# Reading an antibody interface on a ParB/Sulfiredoxin domain protein

A tyrosine on a helix marks this site, with arginines, glutamates and several nonpolar side chains for company. The target is a ParB/Sulfiredoxin domain-containing protein from Actinomycetes, possibly just one domain of it, and the binder is an antibody Fv. Every structure and effect described here is a model's prediction, plausible but unverified by experiment.

Target: MTWEELVAANPEVIRRTLPLVPWRIELLWRLDLPVRRVAVRELEWLFDLPLWQRDGVRFQVSPRQVRTNPERFPDHYRRVMESDLEYPIHLVEHNGRLVVLDGFHRLLKASVLGLAEIDAMVLSQADLRSVCADGR

Starting design: VH: QVQLQQSGAELVRPGTSVKISCKASGYTFKFYWQGWVKQRPGHGLEWIGDILVLNKKINYNEKFKGKATLTADTSSSTAYMQLSSLTSEDSAVYFCATGVVSFAYWGQGTTLTVSS VL: DIQMTQSSSSFSVSLGDRTTITCKASEDISTDLAWFQQKPGNAPRLLISGATDLMTGVPSRFSGSGSGKDYTLSITSLQTEDVATYYCQQYYSYPRTFGGGTKLEIK

Predicted complex (target, then binder):
Amino acid sequence: MTWEELVAANPEVIRRTLPLVPWRIELLWRLDLPVRRVAVRELEWLFDLPLWQRDGVRFQVSPRQVRTNPERFPDHYRRVMESDLEYPIHLVEHNGRLVVLDGFHRLLKASVLGLAEIDAMVLSQADLRSVCADGR
Amino acid sequence: QVQLQQSGAELVRPGTSVKISCKASGYTFKFYWQGWVKQRPGHGLEWIGDILVLNKKINYNEKFKGKATLTADTSSSTAYMQLSSLTSEDSAVYFCATGVVSFAYWGQGTTLTVSS
Amino acid sequence: DIQMTQSSSSFSVSLGDRTTITCKASEDISTDLAWFQQKPGNAPRLLISGATDLMTGVPSRFSGSGSGKDYTLSITSLQTEDVATYYCQQYYSYPRTFGGGTKLEIK
């Protein structure tokens, strides 16, 4: 499956909201970026994205659905609450707004805990390119 | 199935203290806010406070600070509210409730009567 | 503290009709609003969270709408079991606060 086919498999709302570039998690974790405090409410609009699978089908469940009805999504809620907030989430500016590259479970946990802010590393566009397999 | 079972009705004298319990089952106790709500006859609902065992966070309505003390025991999955220095204004039904952003599950209520 | 105002304390409605209950916040609460139903002698029941998100097991004739300060609970095709007092509650900030309630009665 080509990268273009992987991108096309995402719902339109995800494609227009997130930078769907081939970043690699191992490169992302090696970045040495300053940790910043970011307001959780600034990022909560992203909770409407249907990011998570249900019954093996991708793009079925949003973080908002898990927060509202955690008993309906017990595996997702458990993963959220077991995530470790010692690890900063990764953000990038996309279309004039901060969006999440990595750490949606940690972000939702921060919201559930009632935290005003979360630790984040904010990538520049150059940083984002540096963590992609082919520089896209 | 989520269940919250509260301790029974209390009839007490002014100036005393009471401790109401709320035993939870059917969910991971430490992952949910355990909250308390007061309802007097002819009055609406008043939020007293909540506690989350996972991060040991307790939030109080300022109106109830010094009146209510919230605790929880993870080993028995039981939340407690102690009300101190009771007056007739404390006569009410008290509900425990649990949830994530709002209270999805409620106990049956505990009637407190403070009588001279 | 954010004050929640339900302007009508009671409504009389015919079975099968559509009815709406309104709730106004003293400041913008960004859809952090819940609706509860309470019948005499019972605990409240959460119907809606996030202003619009229907809880599991709540009939589809219930819906919520609104933004900013102004929120509405709608009931289509009213049933006898819908006779209750309805409360809104904000969870945008501490302390959590409830509206004064709106009692729904049958004509």

Binder residues are marked HC (heavy chain) or LC (light chain) and numbered sequentially along each chain. Unmarked residues are the target's. Each round makes swaps in the template, the best design so far, and is judged against it.

## Round 1

Problem: HC Val101 in CDR-H3 packs against Arg67. What does HC Val101→Phe do?

Solution: The variant is predicted to bind more weakly, so the template stands. The ring still meets Arg67 but finds no new partner, suggesting that extra bulk offers little here.

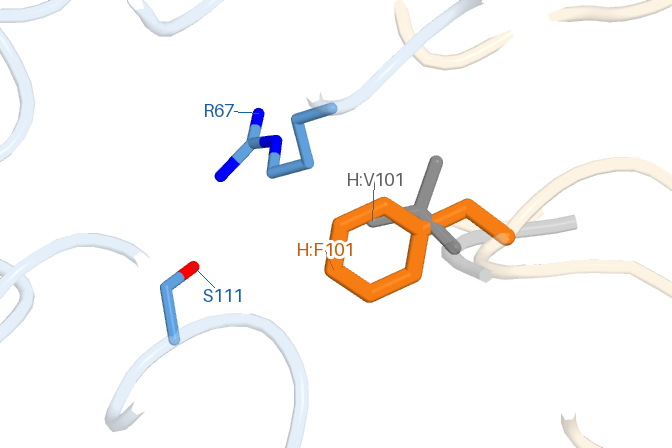
HC Val101→Phe beside Arg67 and Ser111, with the old side chain gray, the new one orange and target residues blue. In every panel, a dashed line is a polar contact in that particular model; a bond that most other predictions lack is treated as absent in the text.

## Round 2

Problem: HC Tyr32 in CDR-H1 rests on Pro70 and Tyr77, and HC Val101 on Arg67. How do HC Tyr32→Leu and HC Val101→Met fare together?

Solution: By the model, this design is less likely to bind, and it is dropped. The methionine keeps Arg67, while the leucine holds Tyr77 but loses Pro70. Aromatic rings stack well on proline, so that loss may matter, though either swap could be responsible.

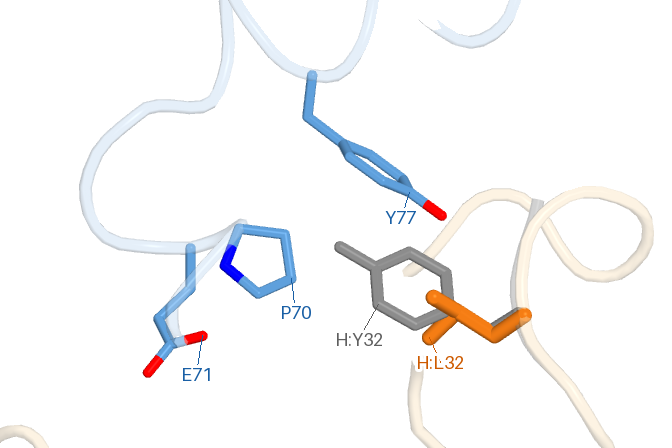
HC Tyr32→Leu with Pro70, Glu71 and Tyr77.

## Round 3

Problem: HC Asn55 in CDR-H2 only grazes Leu113. What follows from HC Asn55→Tyr?

Solution: Predicted binding weakens, and the asparagine stays. The tyrosine hydrogen-bonds to Lys109 and packs against it and Leu113. HC Phe31 gains Arg78 and HC Leu54 gains Met81, while HC Leu52 loses Leu113. These mostly favorable-looking changes do not explain the result.

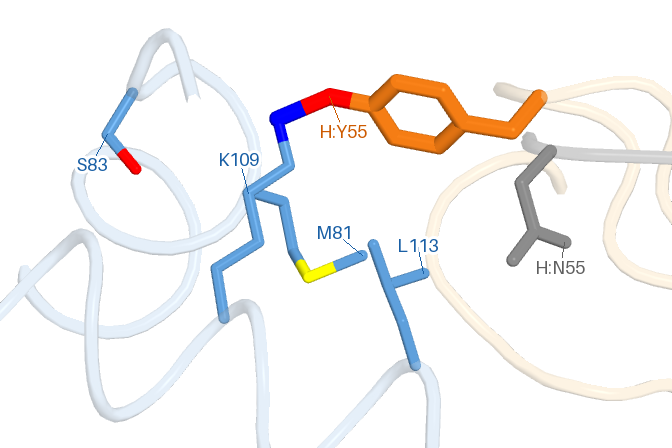
HC Asn55→Tyr among Met81, Ser83, Lys109 and Leu113.

## Round 4

Problem: LC Asp53 in CDR-L2 packs against Thr68 and hydrogen-bonds to it. What is the effect of LC Asp53→Tyr?

Solution: The variant is predicted to bind about as tightly, and the template is unchanged. Packing on Thr68 survives without the hydrogen bond. LC Asp32 trades its salt bridge with Arg41 for one with Arg67, and HC Tyr32 loses Pro70. The gains and losses may roughly cancel.

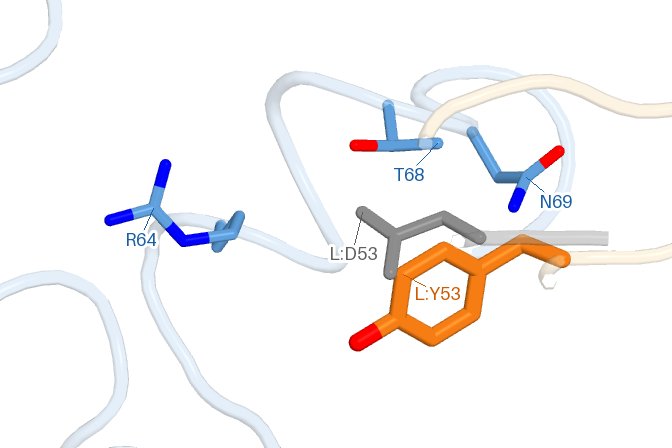
LC Asp53→Tyr near Arg64, Thr68 and Asn69.

## Round 5

Problem: HC Tyr32 lies against Pro70 and Tyr77. What happens with HC Tyr32→Asp alone?

Solution: The design is far less likely to bind, by the model, and is discarded. No reliable binding arrangement emerges. A short carboxylate probably cannot replace the ring's nonpolar surface, and nearby Glu71 may repel it.

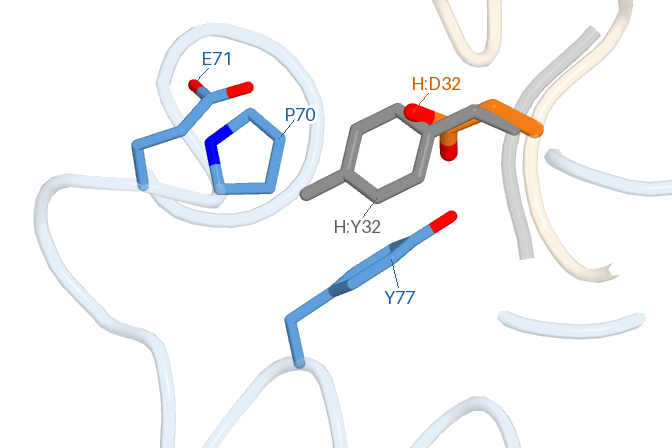
HC Tyr32→Asp laid onto the template's pose, with Pro70, Glu71 and Tyr77.

## Round 6

Problem: Neither HC Ala104 in CDR-H3 nor LC Tyr94 in CDR-L3 has a lasting target contact. What comes of HC Ala104→Asn with LC Tyr94→Arg?

Solution: This design is predicted to bind more tightly and becomes the template, with both swaps. The asparagine hydrogen-bonds to Glu71, whose carboxylate suits an amide donor, while the arginine has no steady partner. The new bond is a plausible cause, but neither swap is tested alone.

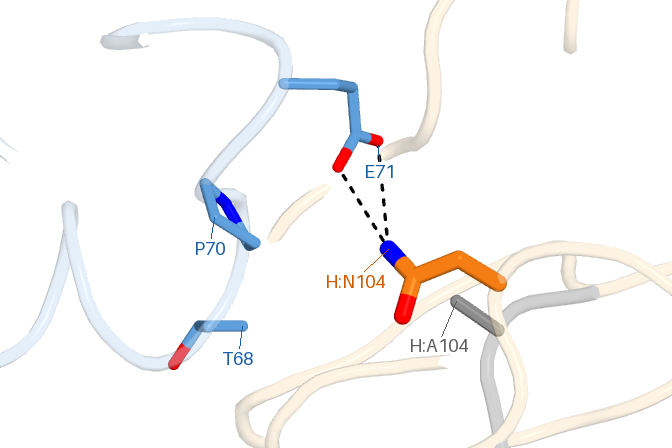
HC Ala104→Asn with Thr68, Pro70 and Glu71.

## Round 7

Problem: HC Trp33 in CDR-H1 hydrogen-bonds to the Val112 backbone and packs against Leu113. How does HC Trp33→Arg compare?

Solution: It is predicted to bind more weakly, so tryptophan remains. Arginine preserves the backbone bond but loses Leu113. The position seems to need a broad nonpolar face as well as a donor, and an indole provides both.

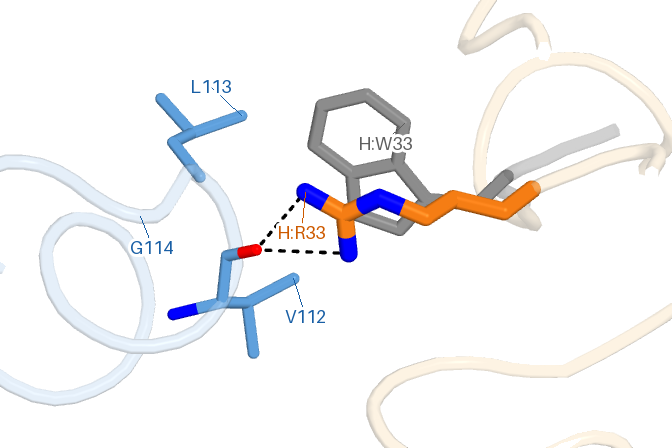
HC Trp33→Arg beside Val112, Leu113 and Gly114.

## Round 8

Problem: HC Leu52 in CDR-H2 now just brushes Leu113, while HC Val100 in CDR-H3 nestles among Arg67, Pro70, Tyr77 and Val112. What do HC Leu52→Phe and HC Val100→Glu do?

Solution: The model makes binding far less likely, and neither swap is kept. It cannot place the antibody with confidence. Burying a charge in a largely nonpolar pocket is probably costly, although the phenylalanine may contribute.

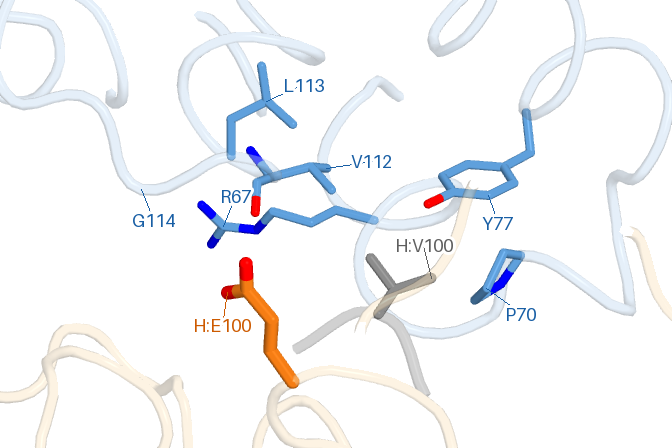
HC Val100→Glu laid onto the template's pose, with Arg67, Pro70, Tyr77 and Val112.

## Round 9

Problem: HC Tyr32 covers Pro70 and Tyr77, and LC Asp32 in CDR-L1 now forms salt bridges with Arg41 and Arg67. What results from HC Tyr32→Arg plus LC Asp32→Thr?

Solution: Predicted binding is far weaker, and the template stays. The new arginine pairs with Glu71 but gives up the ring's packing, while the threonine has no stable contact. The new ion pair apparently cannot repay the combined losses.

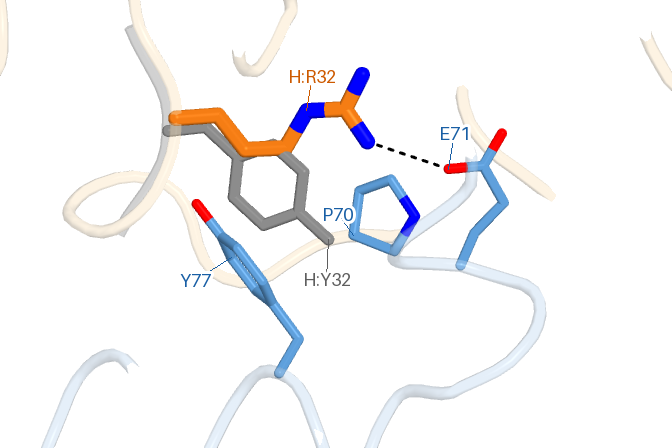
HC Tyr32→Arg with Pro70, Glu71 and Tyr77.

## Round 10

Problem: HC Tyr32 packs against Pro70 and Tyr77, and HC Asn104 bonds to Glu71. Where do HC Tyr32→Ile and HC Asn104→Gly lead?

Solution: The pair is less likely to bind, by the model, and is set aside. Isoleucine scarcely reaches Pro70 and Tyr77, and glycine has no steady contact, though HC Tyr105 picks up a hydrogen bond to Glu71. Thinner packing, the missing amide or both could be the cause.

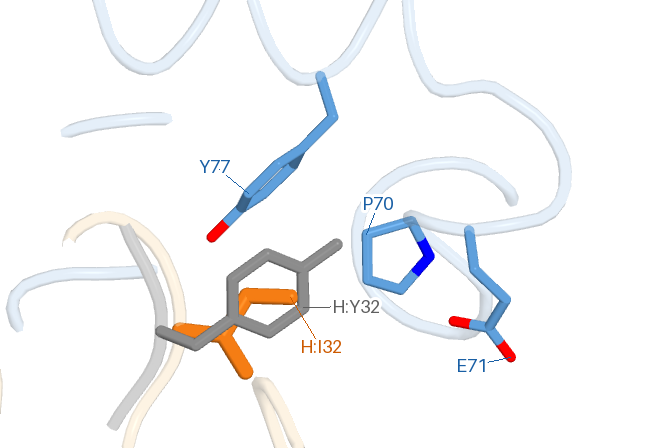
HC Tyr32→Ile with Pro70, Glu71 and Tyr77.

## Round 11

Problem: HC Leu54 in CDR-H2 lightly touches Met81 and Lys109, as HC Tyr105 in CDR-H3 does Glu71. How does HC Leu54→Phe with HC Tyr105→Leu perform?

Solution: The variant is predicted to bind more weakly and is not carried forward. Phenylalanine packs against Met81, Lys109 and Leu113, while the new leucine leaves Glu71. HC Tyr105 may matter more than its light contact suggests, or added bulk in CDR-H2 may be unhelpful, as in round 3.

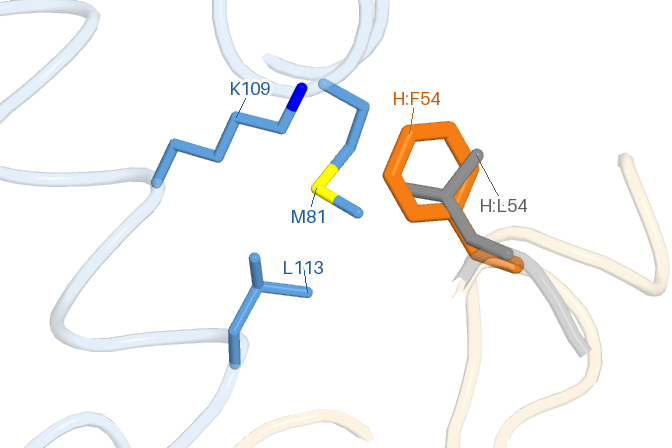
HC Leu54→Phe among Met81, Lys109 and Leu113.

## Round 12

Problem: LC Asp53 now only skims Thr68 and Asn69, and LC Ser93 in CDR-L3 skims Arg41. What do LC Asp53→Glu and LC Ser93→Asn change?

Solution: Together they are predicted to bind more tightly, and both enter the template. Glutamate packs against Thr68 and forms a salt bridge with Arg72, while asparagine hydrogen-bonds to Arg41. Longer side chains probably bring these partners within reach, but the credit cannot be divided.

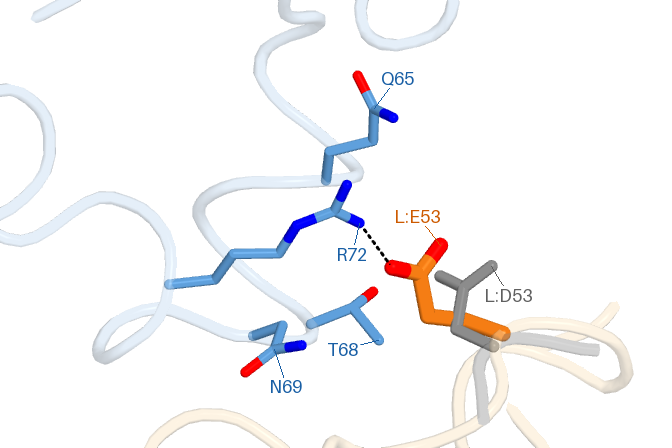
LC Asp53→Glu with Gln65, Thr68, Asn69 and Arg72.

## Round 13

Problem: HC Val100 sits among Arg67, Pro70, Tyr77 and Val112. LC Tyr92 in CDR-L3 packs against Arg41, with a backbone hydrogen bond to it. What about HC Val100→Lys with LC Tyr92→Phe?

Solution: Binding becomes far less likely, by the model, and both swaps are rejected. No dependable complex is predicted. Phenylalanine retains the ring and backbone, so suspicion falls on the long, charged lysine, although neither swap is isolated.

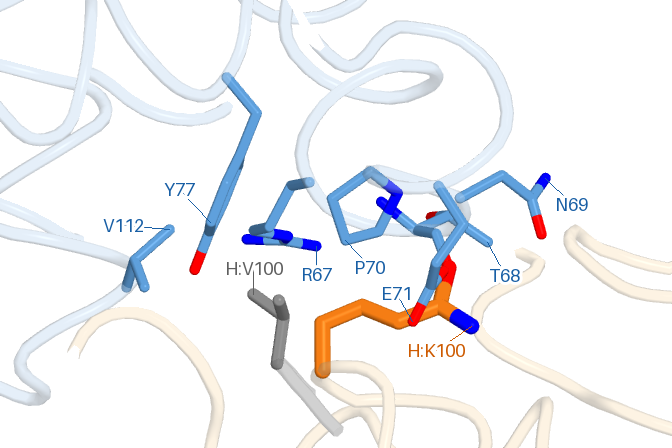
HC Val100→Lys laid onto the template's pose, with Arg67, Pro70, Tyr77 and Val112.

## Round 14

Problem: HC Val100 contacts Arg67, Pro70, Tyr77 and Val112. What does HC Val100→Ala do on its own?

Solution: The design is predicted to bind more tightly and is the new template. Alanine gives up Arg67 but keeps the other partners. HC Phe31 gains Glu82, and HC Asn104 bonds to the Thr68 backbone. A smaller side chain may let the neighboring loops settle closer, and a tight pocket would also fit the glutamate and lysine results.

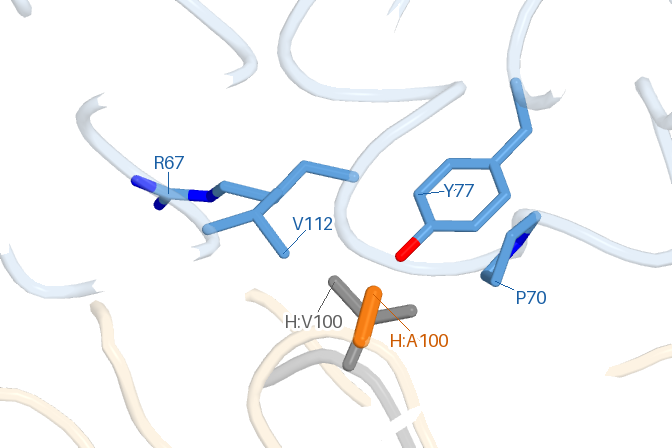
HC Val100→Ala among Arg67, Pro70, Tyr77 and Val112.

## Round 15

Problem: LC Thr56 in CDR-L2 makes glancing contact with Asn69. What is the effect of LC Thr56→Ser?

Solution: The variant is about equally likely to bind, by the model, and threonine stays. Serine touches Asn69 just as lightly, so the methyl group seems to contribute little.

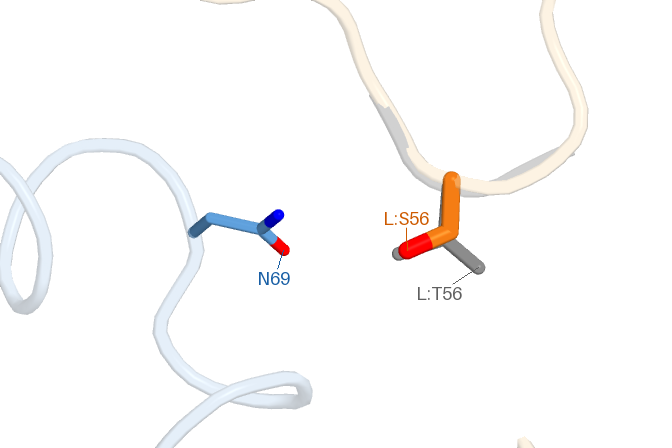
LC Thr56→Ser beside Asn69.

## Round 16

Problem: LC Gly50 in CDR-L2 grazes Thr68, and LC Asn93 hydrogen-bonds to Arg41. How do LC Gly50→Ala and LC Asn93→Ser fare?

Solution: Predicted binding is essentially unchanged, and the template stands. Alanine brushes Arg64 and Thr68. Serine loses Arg41, but LC Asp32 regains a salt bridge to it, which may compensate.

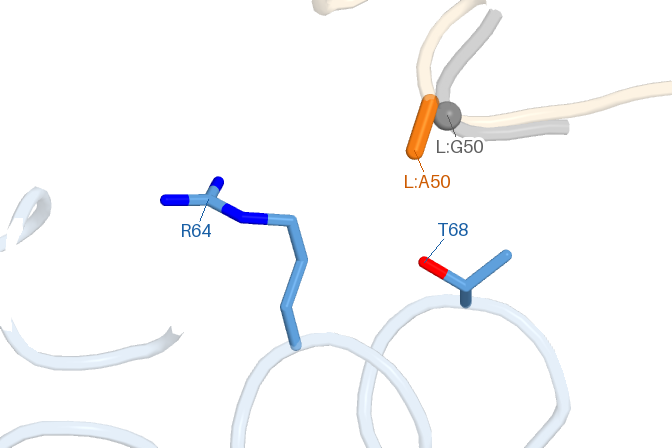
LC Gly50→Ala near Arg64 and Thr68.

## The resulting design

The best design comes from round 14 and carries HC Val100→Ala, HC Ala104→Asn, LC Asp53→Glu, LC Ser93→Asn and LC Tyr94→Arg. It is predicted to bind far more tightly than the starting design, with a confidently modelled interface.

Final design: VH: QVQLQQSGAELVRPGTSVKISCKASGYTFKFYWQGWVKQRPGHGLEWIGDILVLNKKINYNEKFKGKATLTADTSSSTAYMQLSSLTSEDSAVYFCATGAVSFNYWGQGTTLTVSS VL: DIQMTQSSSSFSVSLGDRTTITCKASEDISTDLAWFQQKPGNAPRLLISGATELMTGVPSRFSGSGSGKDYTLSITSLQTEDVATYYCQQYYNRPRTFGGGTKLEIK

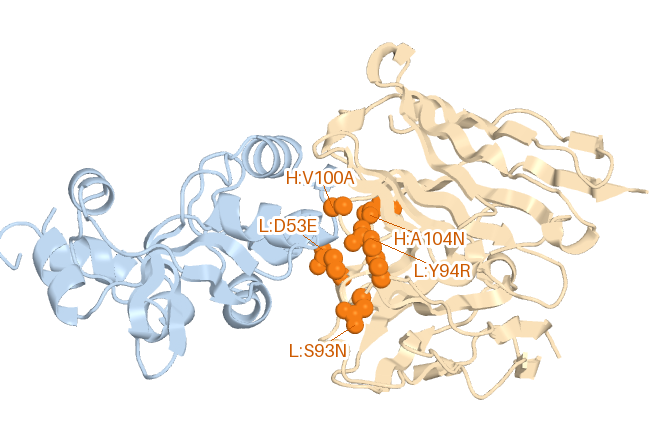
The whole final complex, with the target pale blue, the binder pale orange and side chains that differ from the start as orange spheres.

## What this target wants

The predictions favor close nonpolar packing around Pro70, Tyr77 and Val112, with a small HC Ala100 and an aromatic HC Tyr32. HC Phe31 bonds to Tyr77 through its backbone and covers Arg78, Met81 and Glu82. HC Trp33 supplies both a donor for the Val112 backbone and a ring for Leu113, while a compact HC Val101 suffices against Arg67.

Around this core, the model favors polar partners: HC Asn104 for the Thr68 backbone, HC Tyr32 and HC Tyr105 for Glu71, and LC Asp32 for Arg67, despite its nearness to like-charged Glu44. Arg41 is met by LC Tyr92 and the apparently replaceable LC Asn93. LC Glu53 is less certain, since its Arg72 salt bridge does not persist in the final model.

The predictions argue against long or charged side chains at HC position 100, removing the rings of HC Tyr32 or HC Trp33, and adding bulk at HC positions 55 and 101.